Substitutions in a nanobody directed at Synechocystis glutaminase

The target is glutaminase (glsA) from Synechocystis sp.

Target sequence: MGIGVNSDPKVVHHQSIPKPNAMAIANYRAITTKQWQTWVEAARLQALNGKLPQYIPQLSLVDPGNFALDIGDQNGIIYEAGDTDLTFSLMSVVKPFLWLYILHHRGWQWAEQKVGDRPSHLPFNSVEQLEQDGGYPRNTMVNSGAICLAGHIPGATIEQRCENFLTWLNHTAQCQLWLDQELLASVHSLPNPRNLAIAHLLAAKGYVEDATLALETYNQLCCLSGCLKDLFKLGLMLQCPQPPLQPDTTARVKATMAKAGLYEMSEAFFRRTGFICKSGVSGLILACLPAPSPTIFACYSPPLNEEGNPVAPLALLEFLAEFTSRN

Starting nanobody, numbered sequentially along the chain: EVQLVESGGGLVQPGGSLRLSCAASGFTFSSYGMAWYRQAPGKGRELVATIYSGGSTSYADSVKGRFTISRDNAKNTLYLQMNSLRPEDTAVYYCATSQWLEYGHKYDYWGQGTLVTVSS

This is the structural model for those sequences.
């Protein structure tokens, strides 16, 4: 497709980019180092117009030029760029793994009584959507679903519940995640009336037993932090589950990510690309890519677009999607 | 048409200073982030310094504390102040930006570059 021309400002070429069964379903190992470098350069240039989130003070202070990328499979890294020792919070990227935890320990039949598996028609933090649905959360990628599930992690205290989840996740994915106490203090320093209202509505409708316990457990889970290697291993666990994780369980998590993992763009992006993604406002995208072998894309770049998705990681995924469609 | 024109390169001794300029035209300069890149002979192009559309800045580790990116929106000019120059800073320096058209395509624009040589 032509690029760099001063032409039609309202181009509707949706059908002009045919999407055949690309023979490659993509051989990402065939991409040259020079091509990767060109795409990373272009993606980071696009991020010049992104913005840091302003509503969480610790996130607004990070170096916007931070960048780390791993793409690979169970056989190893295909391409790596940036500073992979940078640390970051998971924020919303924790939600697929909370869903995985609940499905693994409680099963689908129990879980569907607490949370749905459908997209939301209103924003991810909408109290109004939860009210319209009688307190039954639309899915686990929105705050109501995640707060609900956090309220069902076993433990006598918030700290025990968070530790139970963290220990399980680190063991199962072979990660070294930790609870970032400074970030948690920052989260506590600002009121979140929408999440508070969600937690109380869940409790009033019988979806959680204790609104305060559910909300505070959720807050701690969002402050779990790690580095790019940890994010890659989380993706590997979804793509290549090992016993005792069942493949059906990770498949359900990925199905929810495809419907709801990128805010408003989730379904359209998945239908166009086949990429299964979860974004987080710290600047993360974790994606499961269709390929002859299960492939993981893990990327950190703090500047966000208007929807709250990271600019450079999305641009890289768009470049990969174009590569897949041409090959 | 978008144009970016760098100037201010030259030969300088180690430890010296230079100030690069990038004159921008053909777009609303104040609305877009800008970056400086450099390319040494036989090497790939690398990011040096960035000024984001919101005004925050970022630097490569190799230049942090020595280089300062700035802009003058009234003059549509981007600057790179380079102090404590080292032979390793020898490169062609480019300014760059990224913009989008309403139909969703994004375009990268680069200047022609200005050569900086740090040598005794």
């Amino acid at each position: 497709m032509g690029i760099g021309v001063n032409s039609d400002p309202k181009v509707v070429h949706h059908q002009s980019i045919p999407k055949p069964n690309a023979m490659a379903i993509a051989n990402y190992r065939a991409i040259t180092t020079k091509q990767w470098q060109t795409w990373v350069e272009a993606a980071r240039l696009q991020a010049l117009n992104g913005k840091l989130p302003q509503y969480i003070p610790q996130l607004s202070l990070v170096d916007p030029g931070n960048f780390a990328l791993d793409i690979g499979d169970q056989n190893g890294i295909i391409y790596e760029a940036g500073d992979t020792d940078l640390t970051f919070s998971l924020m919303s990227v924790v939600k697929p793994f909370l869903w995985l935890y609940i499905l693994h320990h409680r099963g689908w039949q129990w879980a569907e009584q607490k949370v749905g598996d459908r997209p939301s028609h209103l924003p991810f933090n909408s109290v109004e959507q939860l009210e319209q649905d009688g307190g039954y959360p639309r899915n686990t990628m929105v705050n109501s679903g995640a707060i609900c599930l956090a309220g069902h992690i076993p433990g006598a205290t918030i700290e025990q519940r968070c530790e139970n989840f963290l220990t399980w996740l680190n063991h199962t994915a072979q990660c070294q995640l930790w609870l970032d106490q400074e970030l948690l203090a920052s989260v506590h320093s600002l009121p979140n009336p929408r999440n508070l209202a969600i937690a109380h509505l869940l409790a009033a409708k019988g979806y959680v037993e204790d609104a305060t316990l559910a909300l505070e457990t959720y807050n701690q889970l969002c402050c779990l932090s790690g580095c790019l290697k940890d994010l890659f291993k989380l993706g590997l666990m979804l793509q290549c589950p090992q016993p005792p994780l069942q493949p059906d369980t990770t498949a359900r998590v990925k199905a929810t990510m495809a419907k709801a993992g990128l805010y408003e763009m989730s379904e359209a992006f998945f239908r166009r690309t086949g990429f299964i993604c979860k974004s987080g406002v710290s600047g993360l995208i974790l994606a499961c890519l269709p390929a002859p072998s299960p492939t993981i894309f893990a990327c950190y770049s703090p500047p966000l677009n208007e929807e709250g998705n990271p600019v450079a990681p999305l641009a890289l995924l768009e470049f990969l999607a174009e590569f897949t469609s041409r090959n | 048409e978008v144009q970016l024109v760098e100037s201010g390169g030259g030969l300088v001794q180690p430890g010296g200073s230079l100030r690069l300029s990038c004159a921008a035209s053909g777009f609303t300069f104040s609305s877009y982030g800008m970056a400086w890149y450099r390319q040494a002979p036989g090497k790939g192009r690398e990011l040096v310094a960035t000024i984001y559309s919101g005004g925050s800045t970022s630097y490569a580790d190799s230049v942090k504390g020595r280089f300062t990116i700035s802009r003058d929106n009234a003059k549509n000019t981007l600057y790179l102040q380079m102090n404590s120059l080292r032979p390793e800073d020898t490169a062609v320096y480019y300014c760059a930006t990224s913009q989008w058209l309403e139909y969703g395509h994004k375009y990268d624009y680069w200047g022609q570059g200005t050569l900086v040589t740090v040598s005794s």

All structures and binding effects here are computed rather than measured, and may be mistaken.

1. The first mutant is T50->G + S58->Y. In the binder's CDR2, T50 rests against target L48, while S58 hydrogen-bonds to target D63 and the G65 backbone. Judged against the starting design, its predicted hold on the target is far looser. No reliable pose emerges, so neither substitution can be singled out, and the starting design remains the current lead.

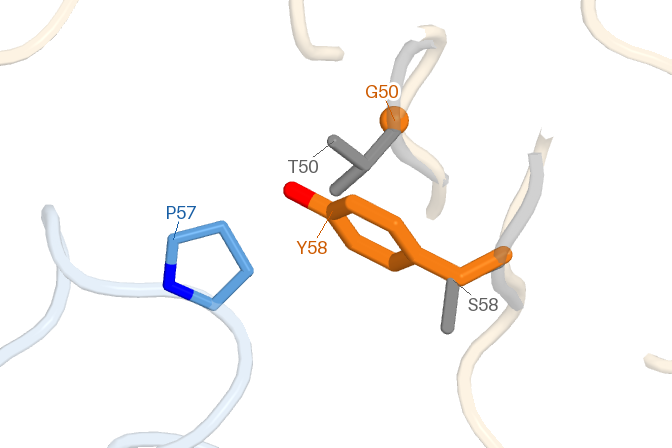
T50->G + S58->Y near target P57, with the old binder overlaid on the new pose, old side chains gray, new ones orange and target residues blue. Each close-up shows one of several predicted models, with close polar atoms joined by dashes; the text goes by what most predictions agree on, which may be fewer bonds.

2. T50->G + S58->E alters the same contacts with target L48, D63 and G65. Relative to the current lead, it greatly weakens the predicted association. The pose is again uncertain. A glutamate near target D63 could be repelled, although charge would not explain the tyrosine result.

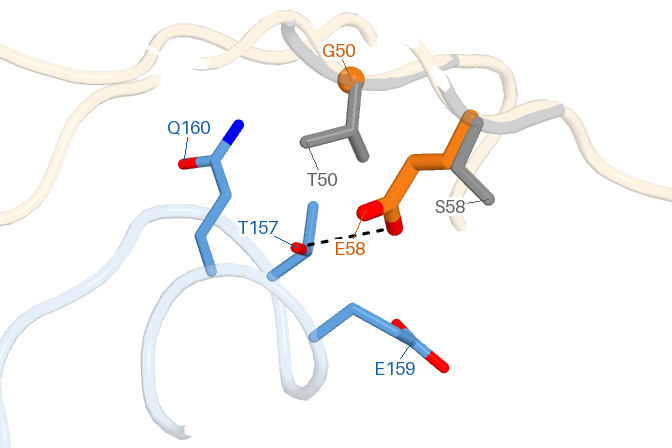
T50->G + S58->E with target T157, E159 and Q160, the old binder overlaid on the new pose.

3. T50->G + L101->S changes the threonine beside target L48 and a CDR3 leucine with no stable target contact. According to the prediction, this mutant binds worse than the current lead. G50 only grazes L48, and S101 stays unengaged. Binder A35 loses its packing on L48 and binder S58 loses both hydrogen bonds, which may account for the decline.

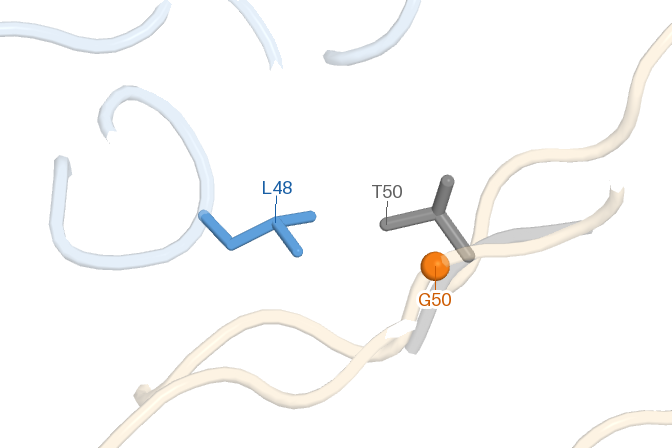
T50->G beside target L48.

4. D108->Q replaces a CDR3 aspartate that lies against target L45. With this substitution the nanobody ends up a stronger predicted binder, and it becomes the current lead. Q108 reaches both A42 and L45 on the target helix, and binder Y37 also gains contact with L45. A longer, neutral side chain plausibly suits this nonpolar patch.

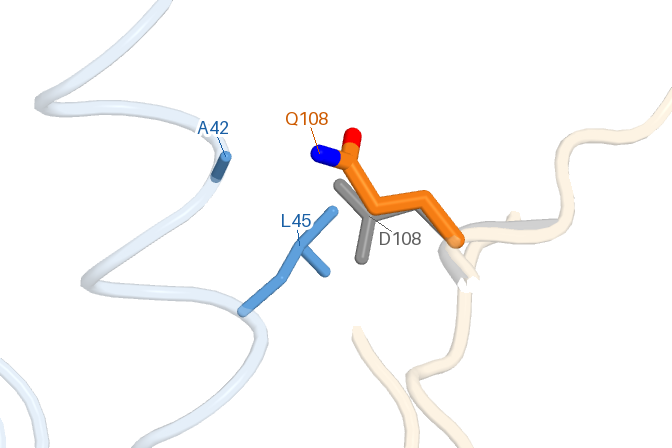
D108->Q beside target A42 and L45.

5. T50->G + S56->R + Q108->D changes the contact with target L48, a serine that brushes target P64, and the glutamine on target A42 and L45. Benchmarked against the current lead, the mutant ranks far lower for predicted binding. Without a dependable pose, contacts cannot explain the loss or apportion it.

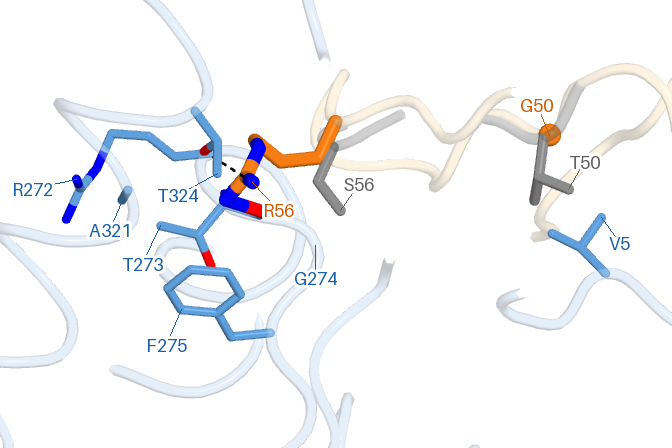
S56->R + T50->G with target residues including V5, R272 and F275, the old binder overlaid on the new pose.

6. T50->G + Y52->W + Q108->D repeats two of those substitutions and enlarges Y52, which nestles among target A47, L48, P64 and P303 and hydrogen-bonds to the P64 backbone. The mutant is expected to bind far less avidly than the current lead. W52 keeps the packing but bonds instead to the A47 and L48 backbones. The pose shifts, breaking binder R45's salt bridge to target E41 and the contacts of binder A35 and S53 with L48. These losses probably outweigh the new bonds.

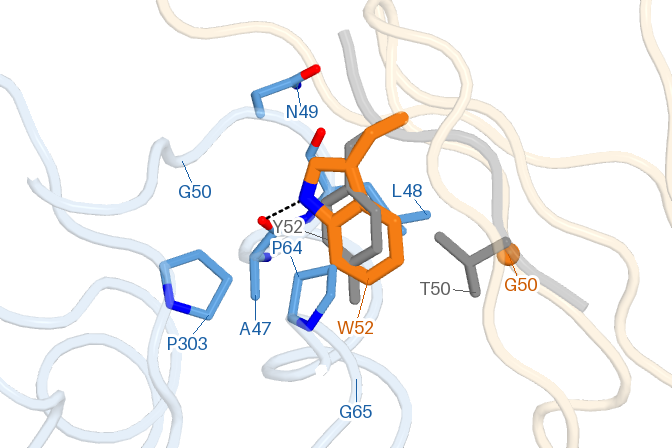
Y52->W + T50->G among target residues including A47, L48, P64 and P303.

7. T50->G + G54->E + Q108->D changes the residues facing target L48, A42 and L45, along with a CDR2 glycine that has no lasting contact. Judged against the current lead, its modelled hold is far looser. E54 scarcely reaches target K51, and D108 retains only L45. In the shifted pose, binder A35 leaves L48 and binder S58 loses its hydrogen bonds, which new bonds from binder Y37 apparently cannot offset.

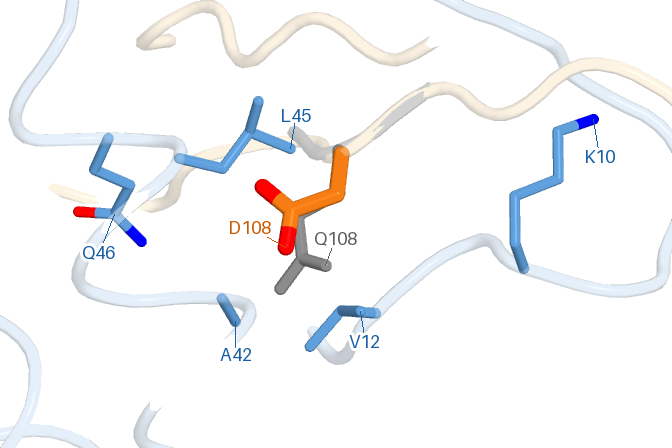
Q108->D with target residues including A42, L45 and Q46, the old binder overlaid on the new pose.

8. T50->S + Q108->D trims the threonine on target L48 and restores aspartate beside target A42 and L45. Relative to the current lead, the pair slightly strengthens the predicted association and is carried forward. The pose shifts: S50 only skims L48, D108 touches both A42 and L45, and binder S98 and K106 gain contacts with target Q46. The new lead differs from the start only by T50->S, so serine accounts for the gain over that design, perhaps because losing a methyl group lets the binder settle differently.

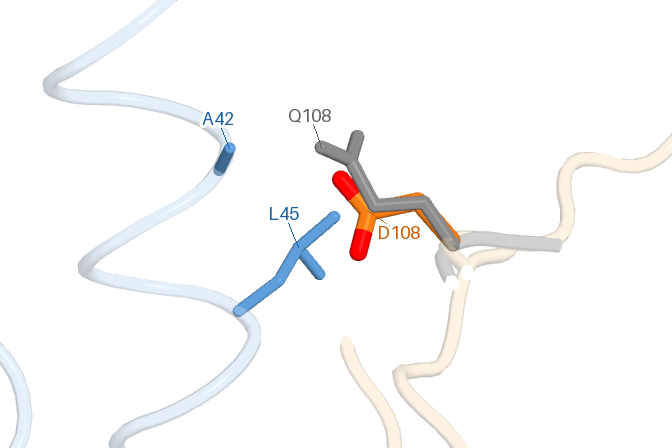
Q108->D beside target A42 and L45.

9. S50->G + Y107->T + D108->L alters a marginal contact with target L48, a CDR3 tyrosine with no steady partner, and the aspartate on target A42 and L45. According to the prediction, the mutant binds worse than the current lead. Although the pose moves, all three positions keep their contact patterns. Binder Y52 loses a hydrogen bond to the target G65 backbone, but the cause of the decline is unclear.

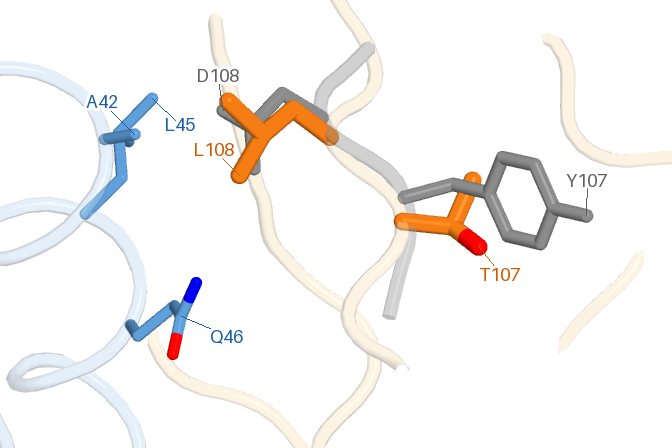
Y107->T + D108->L with target A42, L45 and Q46.

10. S50->G + S58->T replaces the serine grazing target L48 and the serine bonded to target D63. With both in place, the nanobody ends up a weaker predicted binder than the current lead. T58 keeps the bond and adds packing against target G65, while binder Y37 loses contact with target L45. The branched side chain may fit less well, although its effect is not isolated.

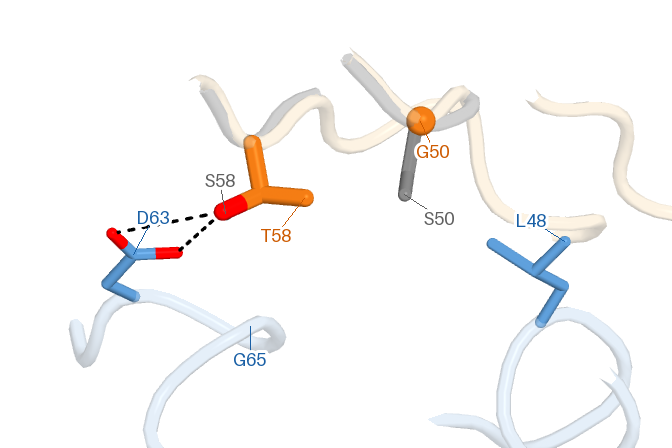
S50->G + S58->T with target L48, D63 and G65, the old binder overlaid on the new pose.

11. S31->D + S50->G changes serines that lightly touch target N49 and L48, respectively. Benchmarked against the current lead, the mutant ranks about equally for predicted binding and is not retained. D31 finds no stable partner. In a shifted pose, binder A35, S53 and S58 gain packing while binder Y52 loses its hydrogen bonds, and these changes may cancel.

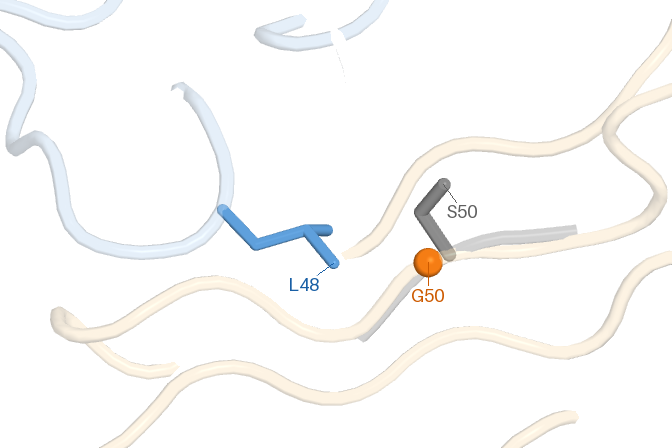
S50->G beside target L48.

12. S50->G + S56->I replaces serines in glancing contact with target L48 and P64. The mutant is expected to bind much as the current lead does, so the lead stands. I56 now lies against P64, and as the pose shifts binder Y37 bonds to the backbone of target E41 and L45. The added contacts bring no evident net benefit.

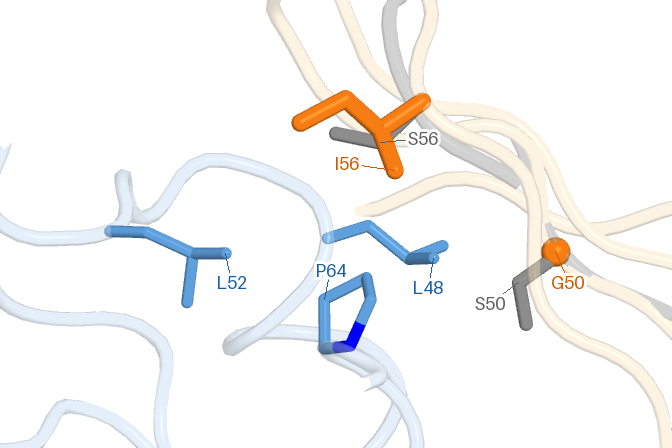
S50->G + S56->I with target L48, L52 and P64.

13. S50->G + Y107->T changes the serine near target L48 and the tyrosine that lacks a stable target contact. Judged against the current lead, its predicted hold is looser. T107 is likewise unengaged and the shifted pose gains packing elsewhere, so contacts do not explain the result. Since both mutants with T107 decline while G50 is sometimes tolerated, Y107 may support the shape of CDR3.

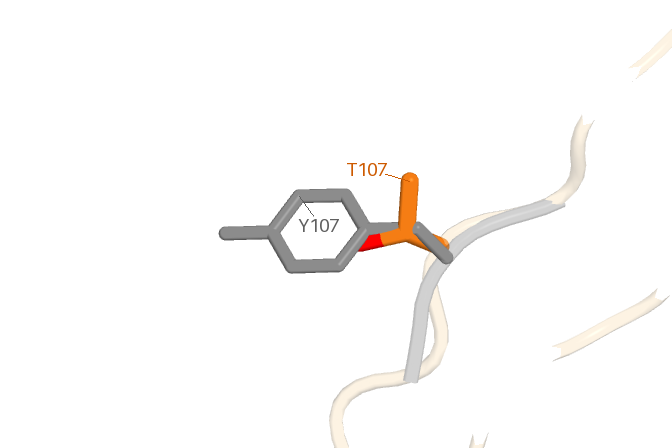
Y107->T, with no target residue near enough to be drawn.

14. W100->R + K106->W replaces a CDR3 tryptophan that has no steady contact in the current lead and a lysine that packs against and hydrogen-bonds to target Q46. Relative to that lead, the pair strengthens the predicted association and is kept. R100 makes no lasting contact, W106 preserves both interactions with Q46, and a shift returns binder A35 to target L48. The indole may offer Q46 a broader, more rigid surface, but neither substitution is tested alone.

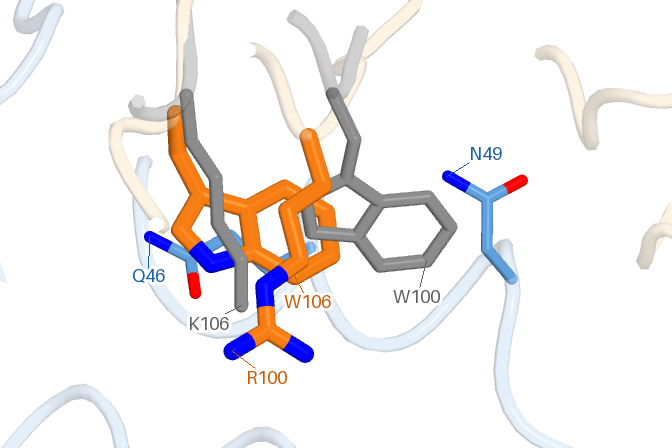
W100->R + K106->W with target Q46 and N49.

The best design overall carries T50->S + W100->R + K106->W, has a confidently modelled interface, and is predicted to bind far better than the start.

Final sequence: EVQLVESGGGLVQPGGSLRLSCAASGFTFSSYGMAWYRQAPGKGRELVASIYSGGSTSYADSVKGRFTISRDNAKNTLYLQMNSLRPEDTAVYYCATSQRLEYGHWYDYWGQGTLVTVSS

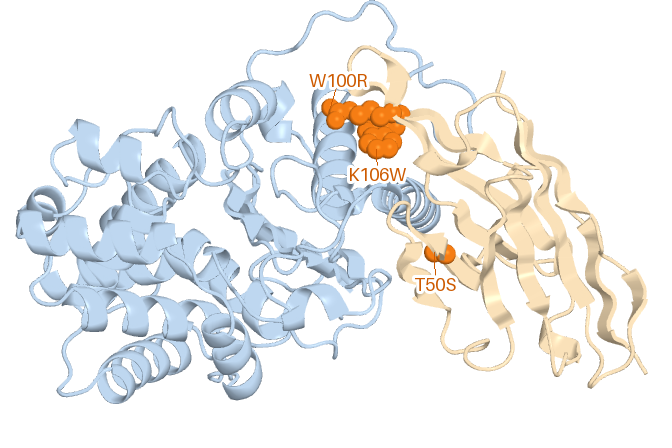
The final complex, with the target pale blue, the binder pale orange and side chains that differ from the start as orange spheres.

The predictions favor a binder that covers the target helix from E41 to N49 and the nearby D63 to G65 loop. Aromatic Y37 and W110 and small A96 and A35 on the binder cover target L45 and L48, while binder R45 pairs with target E41. Backbone hydrogen bonds from binder G33, S53 and S98 secure target L48 and N49, and binder Y52 and S58 hold the target loop through packing and hydrogen bonds.

Among the binder positions varied, the predictions favor serine at 50, and tryptophan at 106 against target Q46 in combination with arginine at 100. Position 108 accommodates aspartate or glutamine, with glutamine preferred when T50 is present. They favor keeping Y52, S58 and Y107, and avoiding arginine at 56, glutamate at 54 and serine at 101. These cautions are tentative, because each such change comes with glycine at 50, which is never tested alone and never appears in a mutant that improves on the lead.